A protein surface that mixes charged side chains with small hydrophobic patches poses a problem of balance. A binder has to cover the nonpolar atoms while compensating any charged or polar group that it takes away from water. The site considered here, on the bacterial transcriptional regulator NmtR, was of this kind, made up of an acidic N-terminal loop, strand residues and parts of helices.

The target sequence: MVENDHEQISCANLLKVLADETRLAVVRQLMDGPKHVGEINESLGLEQSLLSHHLKTLREAGLVIGDRDGKAVLYSLAPEFKGSRMKDAINLGCCLISFES

The starting nanobody (VHH): QVQLVESGGGMVQPGGSLRLSCAASGFTINNYFMAWVRRAPGKGPEWVSTIFRFTDDAYYADSVKGRFTISRDNAKNTLYLQMNSLKPEDTALYYCARQTRGGILSDVSALDYWGQGTQVTVSS

Here is the predicted structure of the unmutated complex.
């Protein structure tokens, strides 16, 4: 048995990561375009360390990308998930998650 | 085991062009964000460019935008940096590097494996 590279994230693992109220809210905001950490936290009101932990989990799963912008990090939805025709949906490749309000 | 080997450096006049290559082994480059970093004489490492995993999306330092193009050839497991309109300030040792999963872009501390580097010298 050779486990050459298990950096790839399965559909089930992506869904597990999104099965969190905070992480889902973060991803939903980023569907509207890139946001700095402070912008993300305006509606969430979390302690910085807690939000940082959620953002790290999303980055490690490959759902979001962080980019250094001075002292702050600019977050965006990873481009491989942007191919949806629906503006309120995330395309995981294996499935489509849509939001209704 | 992970290895990155850069090549294609050399001496070129201002305004010239060079194409750097980075042969990767021990992993599949398309599964990772891959970066070019440079270190000018007497300076610390400076991030240059990153290419996204799975897509051809790319990101560049402001100092090289419009002049440098990062790309990859998945069949050859090789990363490239096309450098056009070279300036004396582009003189540096250029490294190919792999980004740690979940690492922040533009952050050299997020790069876990580096090549040995290839020297680029821009001088008239």
């Amino acid at each position: 048995m050779v486990e050459n590279d298990h950096e790839q994230i399965s559909c089930a693992n992506l869904l597990k990561v999104l099965a969190d109220e905070t992480r889902l809210a973060v991803v939903r905001q980023l569907m509207d375009g890139p946001k700095h950490v402070g912008e993300i936290n305006e509606s969430l009101g979390l302690e910085q360390s807690l939000l940082s932990h959620h953002l790290k989990t999303l980055r490690e799963a490959g759902l979001v990308i962080g980019d250094r912008d001075g002292k702050a990090v600019l977050y965006s939805l990873a481009p491989e998930f942007k191919g949806s025709r629906m503006k309120d949906a995330i395309n995981l490749g294996c499935c489509l998650i849509s939001f209704e309000s | 085991q992970v290895q990155l080997v850069e090549s294609g450096g050399g001496m070129v006049q201002p305004g010239g062009s060079l194409r750097l290559s980075c042969a990767a082994s021990g992993f599949t480059i398309n599964n990772y964000f891959m970066a070019w970093v440079r270190r000018a004489p007497g300076k610390g490492p400076e991030w240059v460019s990153t290419i996204f995993r799975f897509t051809d999306d790319a990101y560049y330092a402001d100092s090289v935008k419009g002049r440098f193009t990062i790309s990859r050839d998945n069949a050859k497991n090789t990363l490239y940096l096309q450098m056009n309109s070279l300036k004396p300030e582009d003189t540096a040792l250029y490294y190919c590097a792999r980004q740690t999963r979940g690492g922040i872009l533009s952050d050299v501390s997020a790069l876990d494996y580096w090549g040995q580097g290839t020297q680029v010298t821009v001088s008239s």

All structures and effects on binding came from a structure prediction model, so they are presumably reasonable guesses, but none was measured. Residues are numbered sequentially along each chain, not by an antibody scheme. Each step made one mutation in the template, meaning the best design so far, and was compared with that template.

Step 1 made Ile104→Trp in CDR3, and the variant was predicted to bind worse. The isoleucine had nestled among the target's Arg59, Gly66, Asp67, Arg68 and Val73. With tryptophan, the model could not place the binder reliably, leaving no new contacts to inspect. A plausible inference was that a broad, rigid indole did not fit a space that suited a compact, branched side chain.

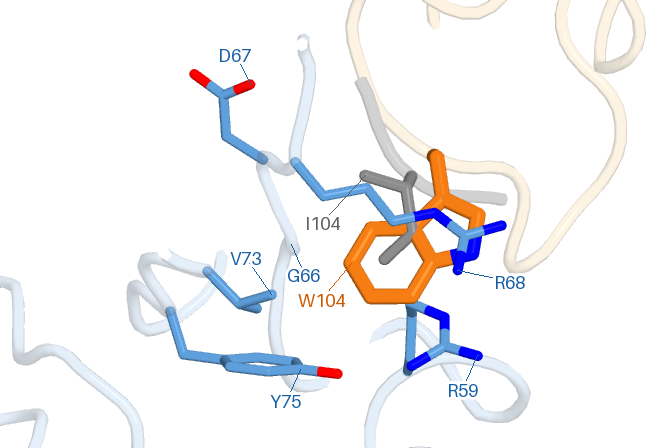
Binder mutation Ile104→Trp, with the old side chain in gray, the new one in orange, and target residues Arg59, Gly66, Asp67, Arg68, Val73 and Tyr75 in blue. In every panel, a dashed line is a polar contact in that particular model; some don't hold up in repeat predictions, and the text doesn't count them.

In step 2, Tyr32→His in CDR1 left predicted binding about the same. Tyrosine had rested against the target's Asp5 and Glu7, hydrogen-bonding to the latter, whereas histidine found no lasting partner. Elsewhere, binder Phe54 met target Glu80, and binder Arg98 formed a salt bridge with target Glu3. These gains may have offset the loss. The template kept its tyrosine.

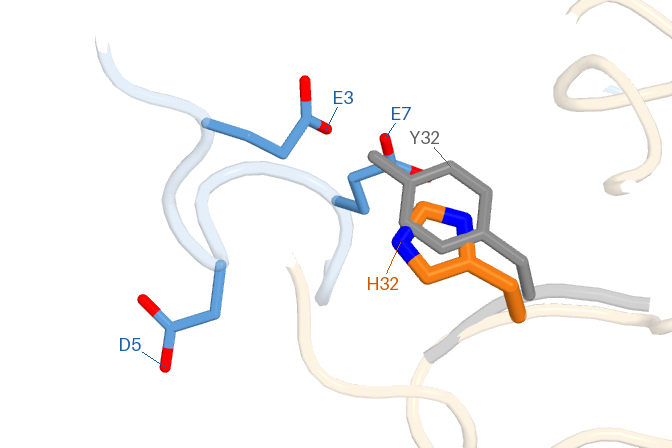
Tyr32→His, shown with target residues Glu3, Asp5 and Glu7.

Asp107→Ser in CDR3, step 3, was expected to give a weaker binder. The aspartate had formed a salt bridge with target Arg68, and the serine variant had no dependable binding geometry. Serine can hydrogen-bond, but it is shorter and neutral, so it probably could not replace a carboxylate opposite the positive guanidinium group.

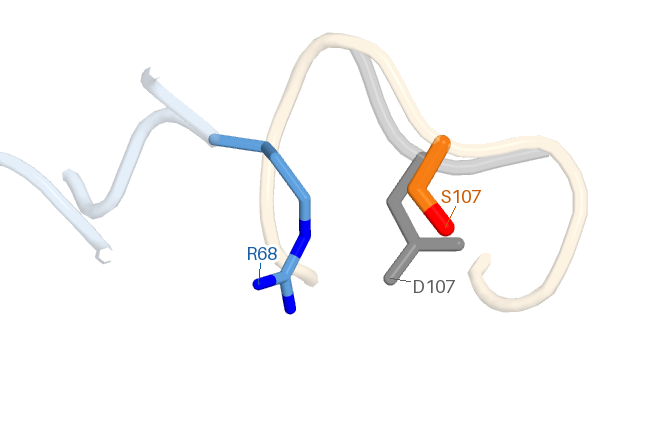
Asp107→Ser, shown with target residue Arg68.

Step 4 introduced Arg101→Lys, also in CDR3, and this design was predicted to bind worse. Arginine had lain against the target's Glu7 and Glu60 and donated a hydrogen bond to the backbone of Glu7. The lysine complex was too uncertain to interpret. Since both residues are positive, charge alone seemed insufficient, and arginine's reach or its flat array of hydrogen-bond donors may have mattered.

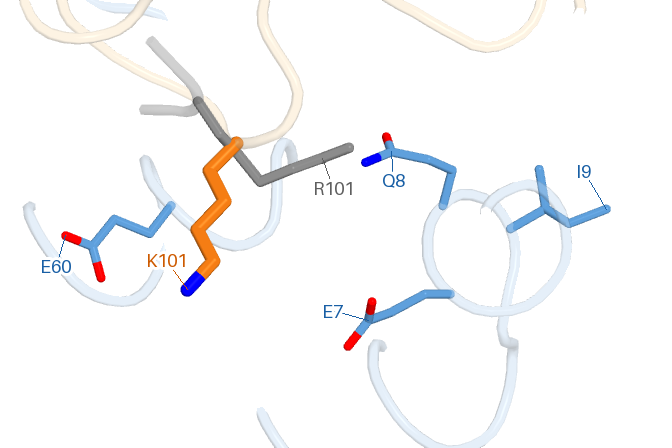
Arg101→Lys, with the target's Glu7, Gln8, Ile9 and Glu60.

With Phe33→Leu in CDR1, step 5, the nanobody was predicted to bind better. Phenylalanine had touched target Ile65, while leucine made no persistent contact with the target, and binder Phe54 now leaned on target Glu80. The contacts at position 33 did not explain the gain, although a smaller side chain may have let the neighbouring loops settle differently. Leu33 entered the template.

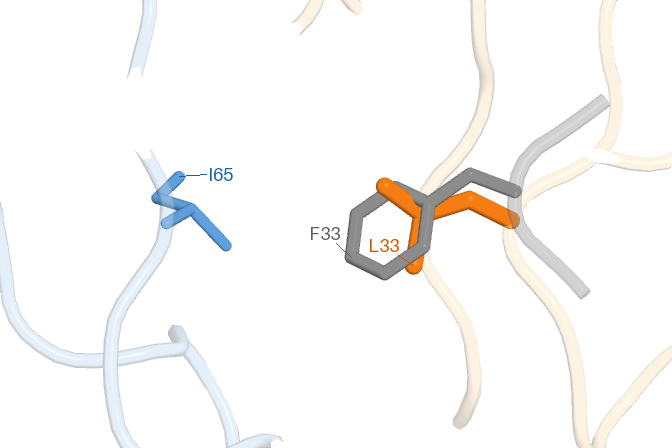
Phe33→Leu, with the target's Ile65.

Step 6, Leu105→Ile in CDR3, was expected to bind about as well as the template. Both isomers contacted target Asp67 and made a main-chain hydrogen bond with target Gly66. Isoleucine also reached target Ile65, while the binder's Tyr32 and Arg101 picked up the target's His6 and Ile9, respectively. The added contacts brought no clear predicted benefit, and leucine stayed.

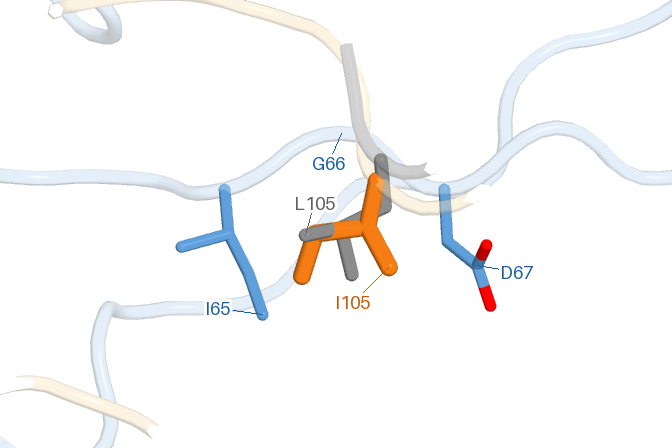
Leu105→Ile, shown with target residues Ile65, Gly66 and Asp67.

In step 7, Ser109→Asp in CDR3 made little difference to predicted binding. Neither residue engaged the target consistently, so the new negative charge apparently had nothing to pair with. Binder Ile104 gained a contact with target Arg68, but the mutation was not carried forward.

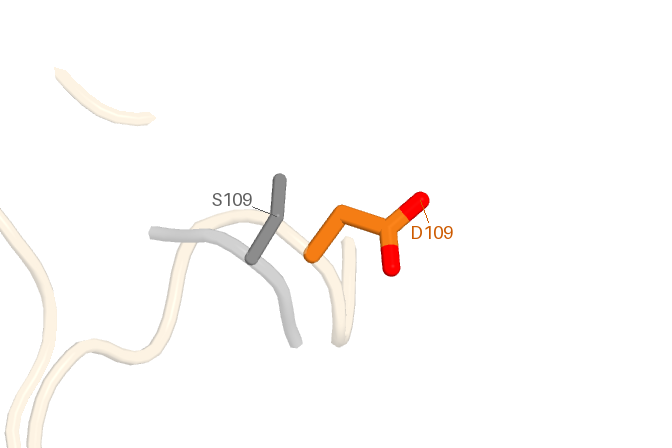
Ser109→Asp, with no target residue near enough to be drawn.

Step 8 made Phe54→Arg in CDR2, giving a design expected to be neither a stronger nor a weaker binder. The phenyl ring had lain against target Glu80. Arginine instead contacted target Gln8 and hydrogen-bonded to it, forming no salt bridge with the glutamate. One interaction seemed to have been traded for another of similar worth, and Phe54 remained.

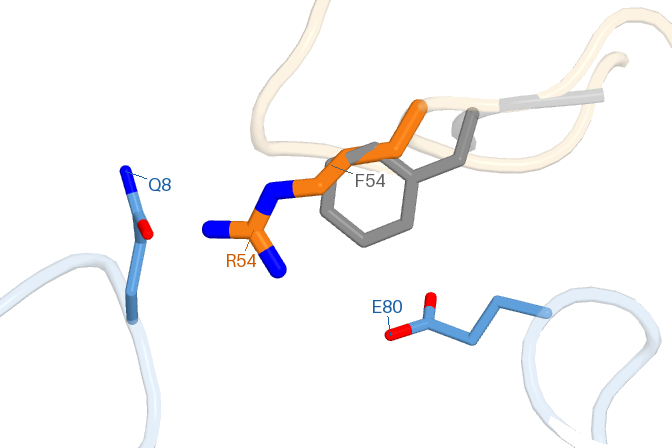
Phe54→Arg, with the target's Gln8 and Glu80.

Phe52→Thr in CDR2, step 9, was expected to give a stronger binder. Phenylalanine had spanned the target's Ile65 and Pro79. Threonine retained only Pro79, and binder Leu105 now contacted Ile65. This hydrophobic patch thus stayed covered, possibly with less crowding than the aromatic ring had caused. Thr52 joined Leu33 in the template.

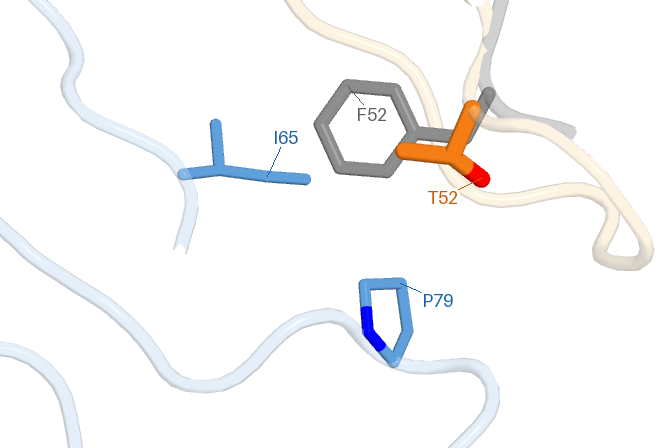
Phe52→Thr, shown with target residues Ile65 and Pro79.

After Asn31→Arg in CDR1, step 10, predicted binding was essentially unchanged. Asparagine had no regular partner in that template, while the longer arginine reached the target's Asp5 and Gln8 without forming a salt bridge. Contact between a flexible side chain and a terminal loop may have gained too little to repay the cost of ordering them. The template kept Asn31.

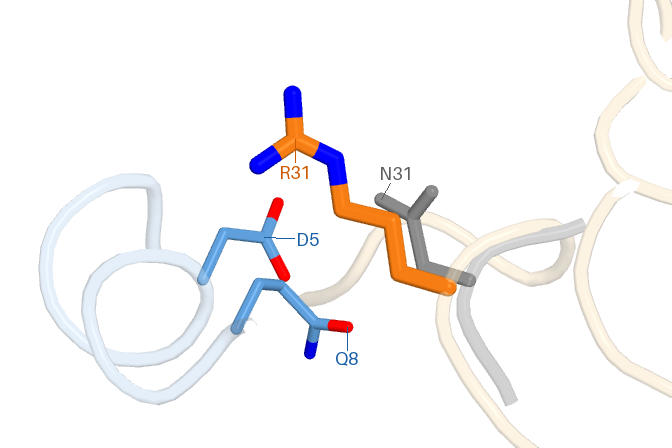
Asn31→Arg, with the target's Asp5 and Gln8.

Step 11 introduced Arg53→Leu in CDR2, and the variant was predicted to bind far worse. Arginine had both rested against target Glu80 and formed a salt bridge with it. Leucine preserved the contact but not the charge pairing, and binder Thr55 lost its hold on target Pro79. The likely lesson was that this carboxylate needed a polar partner, because a hydrocarbon can displace water from a charge but cannot replace its hydrogen bonds.

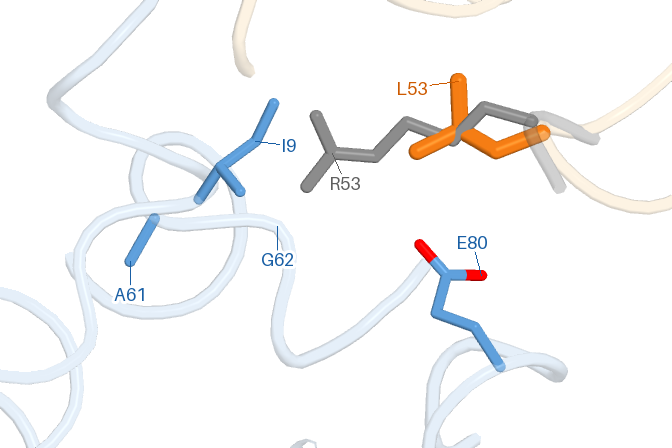
Arg53→Leu, shown with target residues Ile9, Ala61, Gly62 and Glu80.

Ser106→Trp in CDR3, step 12, produced what was expected to be a much weaker binder. Serine had only grazed target Arg68, and with tryptophan no trustworthy arrangement of the complex emerged. Position 106 lay between binder residues that approached the target's strand closely, so there was probably no room for an indole. A residue that makes little contact can still be tightly limited in size.

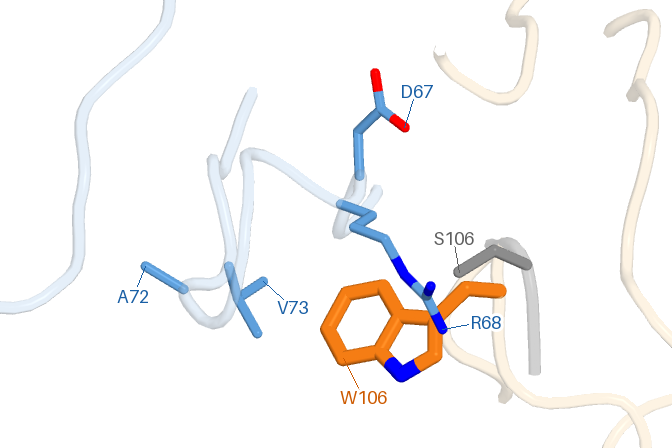
Ser106→Trp, with the target's Asp67, Arg68, Ala72 and Val73.

In step 13, Phe54→Met in CDR2 was predicted to bind much like the template and was not retained. Methionine lay against target Glu80 as phenylalanine had. Together with the arginine variant, this suggested that position 54 accepted quite different large side chains and had no particular need for an aromatic ring.

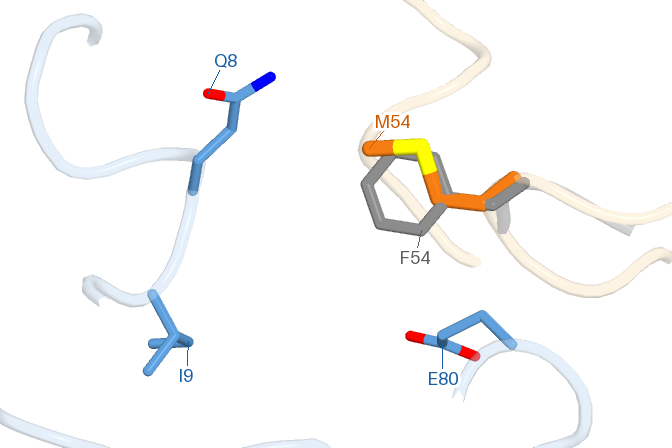
Phe54→Met, shown with target residues Gln8, Ile9 and Glu80.

Step 14 made Ile104→Gln in CDR3, and predicted binding became far worse. In this template, isoleucine had fitted against the target's Arg59, Gly66 and Val73, whereas the glutamine variant could not be positioned with any assurance. Valine and the methylene stretch of arginine offer nonpolar surface, where an amide would probably lose water without adequate compensation. Taken with the tryptophan result, this pointed to a need for both hydrophobicity and compact shape.

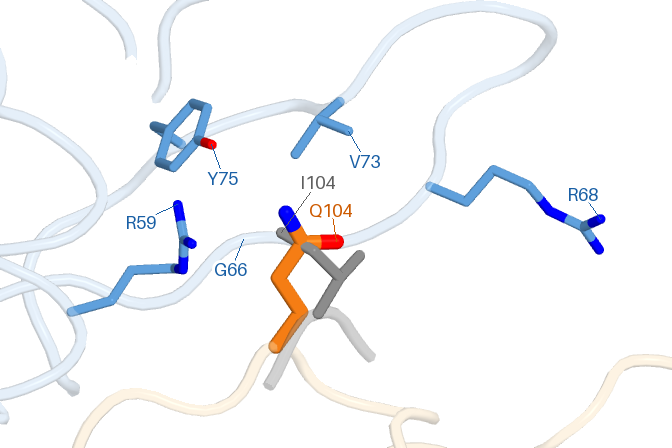
Ile104→Gln, with the target's Arg59, Gly66, Arg68, Val73 and Tyr75.

Step 15 made Leu105→Ile in the template that now carried Thr52, and the design was predicted to bind better. Isoleucine kept leucine's contacts with the target's Ile65 and Asp67 and its main-chain hydrogen bond with Gly66, and it added main-chain bonding with target Arg68. Binder Arg53 lost its close packing against target Glu80, as did binder Tyr59 against target Ile65.

Beta-branched residues favor an extended backbone, which may have helped the loop pair with the target's strand, although leucine had made the same backbone bonds in the starting design. The mutation had been neutral in step 6, and the two templates differed only at position 52. Its value therefore seemed to depend on that residue, perhaps because Phe52 had occupied part of target Ile65. Ile105 was carried forward.

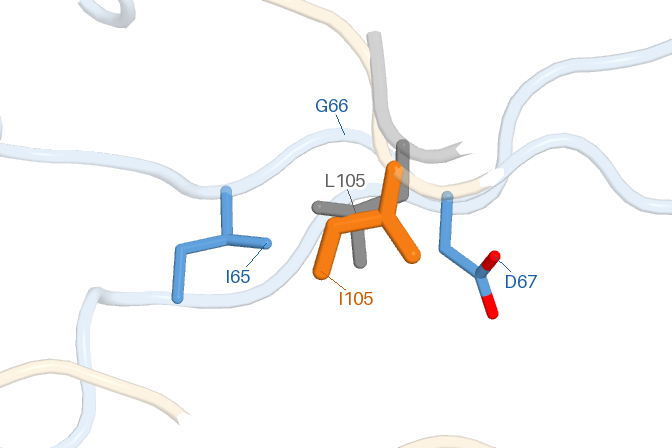
Leu105→Ile, with the target's Ile65, Gly66 and Asp67.

With Ser106→Gly in CDR3, step 16, the nanobody was expected to be a stronger binder. Serine had brushed the target's Asp67 and Arg68, and glycine only skimmed Arg68. Next door, however, binder Asp107 regained the salt bridge with target Arg68 seen in the starting design, while binder Ile104 lost contact with target Gly66. Removing the side chain may have given the loop the room or freedom to align those charges, a reading consistent with the tryptophan result at this position. Gly106 entered the template.

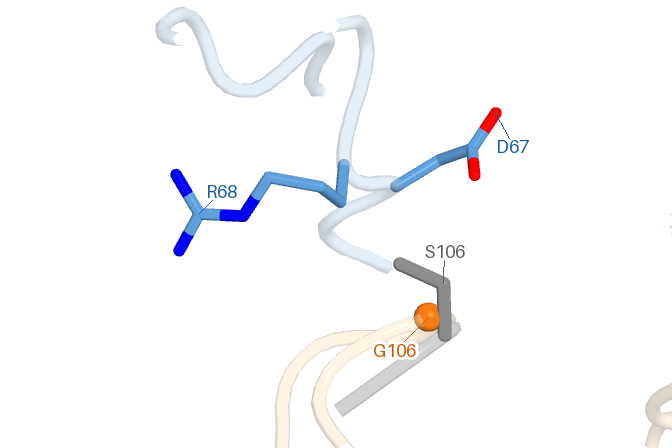
Ser106→Gly, shown with target residues Asp67 and Arg68.

In step 17, Thr52→Leu in CDR2 left expected binding about level. Leucine touched target Ile65 as well as Pro79, but binder Thr55 lost its contacts with the target's Pro79 and Glu80. The extra hydrophobic contact apparently came at a neighbour's expense, and threonine stayed.

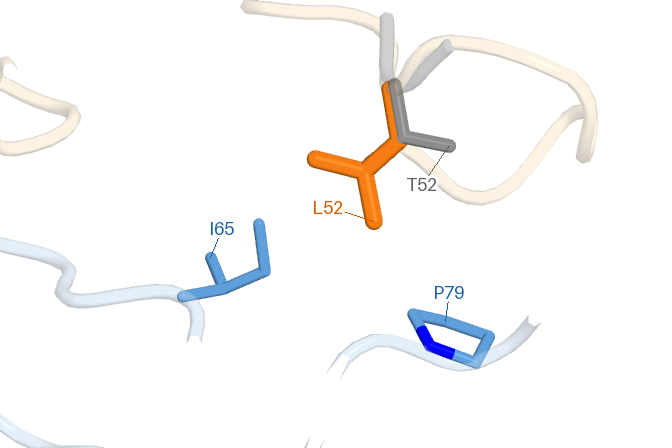
Thr52→Leu, with the target's Ile65 and Pro79.

Step 18, Thr52→Phe, restored the starting residue and was predicted to bind worse. The ring contacted the target's Ile65, Ala78 and Pro79, where threonine met only Pro79, so broader contact did not mean a better design. The result agreed with step 9. Since leucine had reached Ile65 without penalty, the ring's bulk or rigidity was the likelier problem.

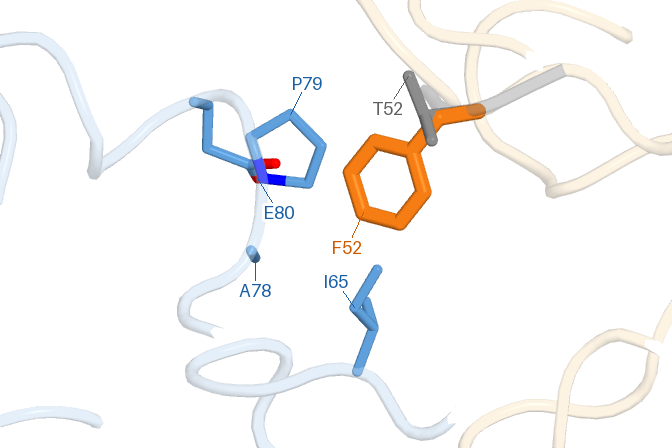
Thr52→Phe, shown with target residues Ile65, Ala78, Pro79 and Glu80.

Thr28→Val in CDR1, step 19, was predicted to bind about equally well. Threonine had made only glancing contact with target Asp5, and the similarly shaped valine made none that persisted. The hydroxyl group seemed to contribute little at this edge of the interface, and the template was unchanged.

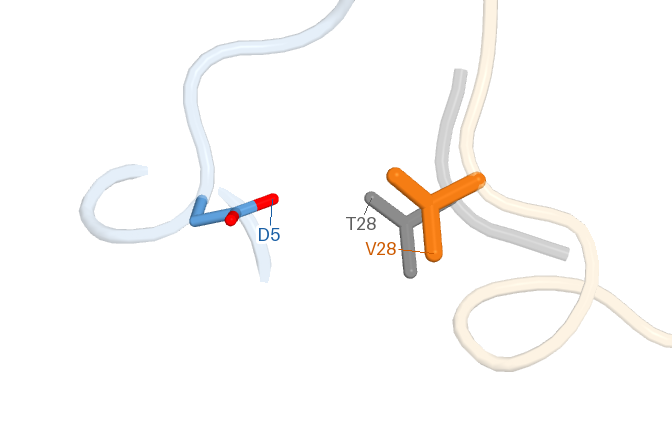
Thr28→Val, with the target's Asp5.

The best design overall was the template established in step 16, carrying Phe33→Leu, Phe52→Thr, Leu105→Ile and Ser106→Gly. It was predicted to bind far better than the starting nanobody, and its interface was modelled with moderate confidence.

Its sequence: QVQLVESGGGMVQPGGSLRLSCAASGFTINNYLMAWVRRAPGKGPEWVSTITRFTDDAYYADSVKGRFTISRDNAKNTLYLQMNSLKPEDTALYYCARQTRGGIIGDVSALDYWGQGTQVTVSS

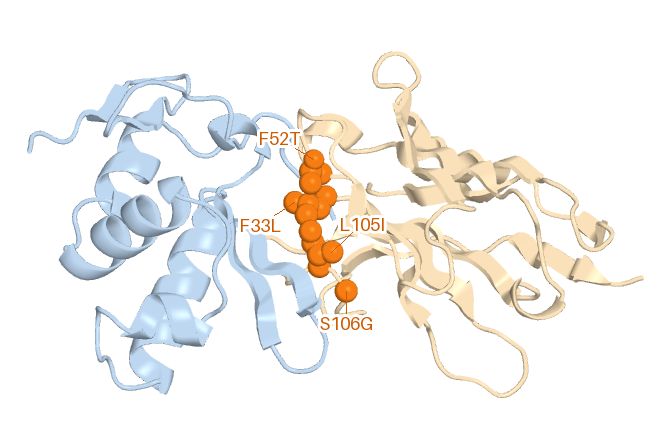
The whole final complex, with the target in pale blue, the binder in pale orange and the side chains that differ from the start as orange spheres.

The predictions favored a binder whose CDR3 ran along the target's strand from Ile65 to Arg68. Binder position 104 called for a compact hydrophobic side chain, with isoleucine fitting against the target's Arg59 and Val73. At 105, isoleucine was preferred once Thr52 was present, covering target Ile65 while its backbone paired with target Gly66 and Arg68. Glycine served best at 106.

Around this core, the predictions favored matched charges, with binder Arg53 opposite target Glu80, binder Asp107 opposite target Arg68, and arginine rather than lysine at binder position 101, opposite target Glu7. Binder Arg98 also paired with target Glu3, and the backbone of binder Gly102 bonded to target Arg59, though neither position was varied. Threonine or leucine suited binder position 52 beside target Pro79, and leucine suited position 33, while the mutations tried at 28, 31, 32, 54 and 109 made little difference. The choices to avoid in the binder, according to these predictions, were phenylalanine at 33 or 52, tryptophan at 104 or 106, a polar amide at 104, and loss of the charge at 53 or 107.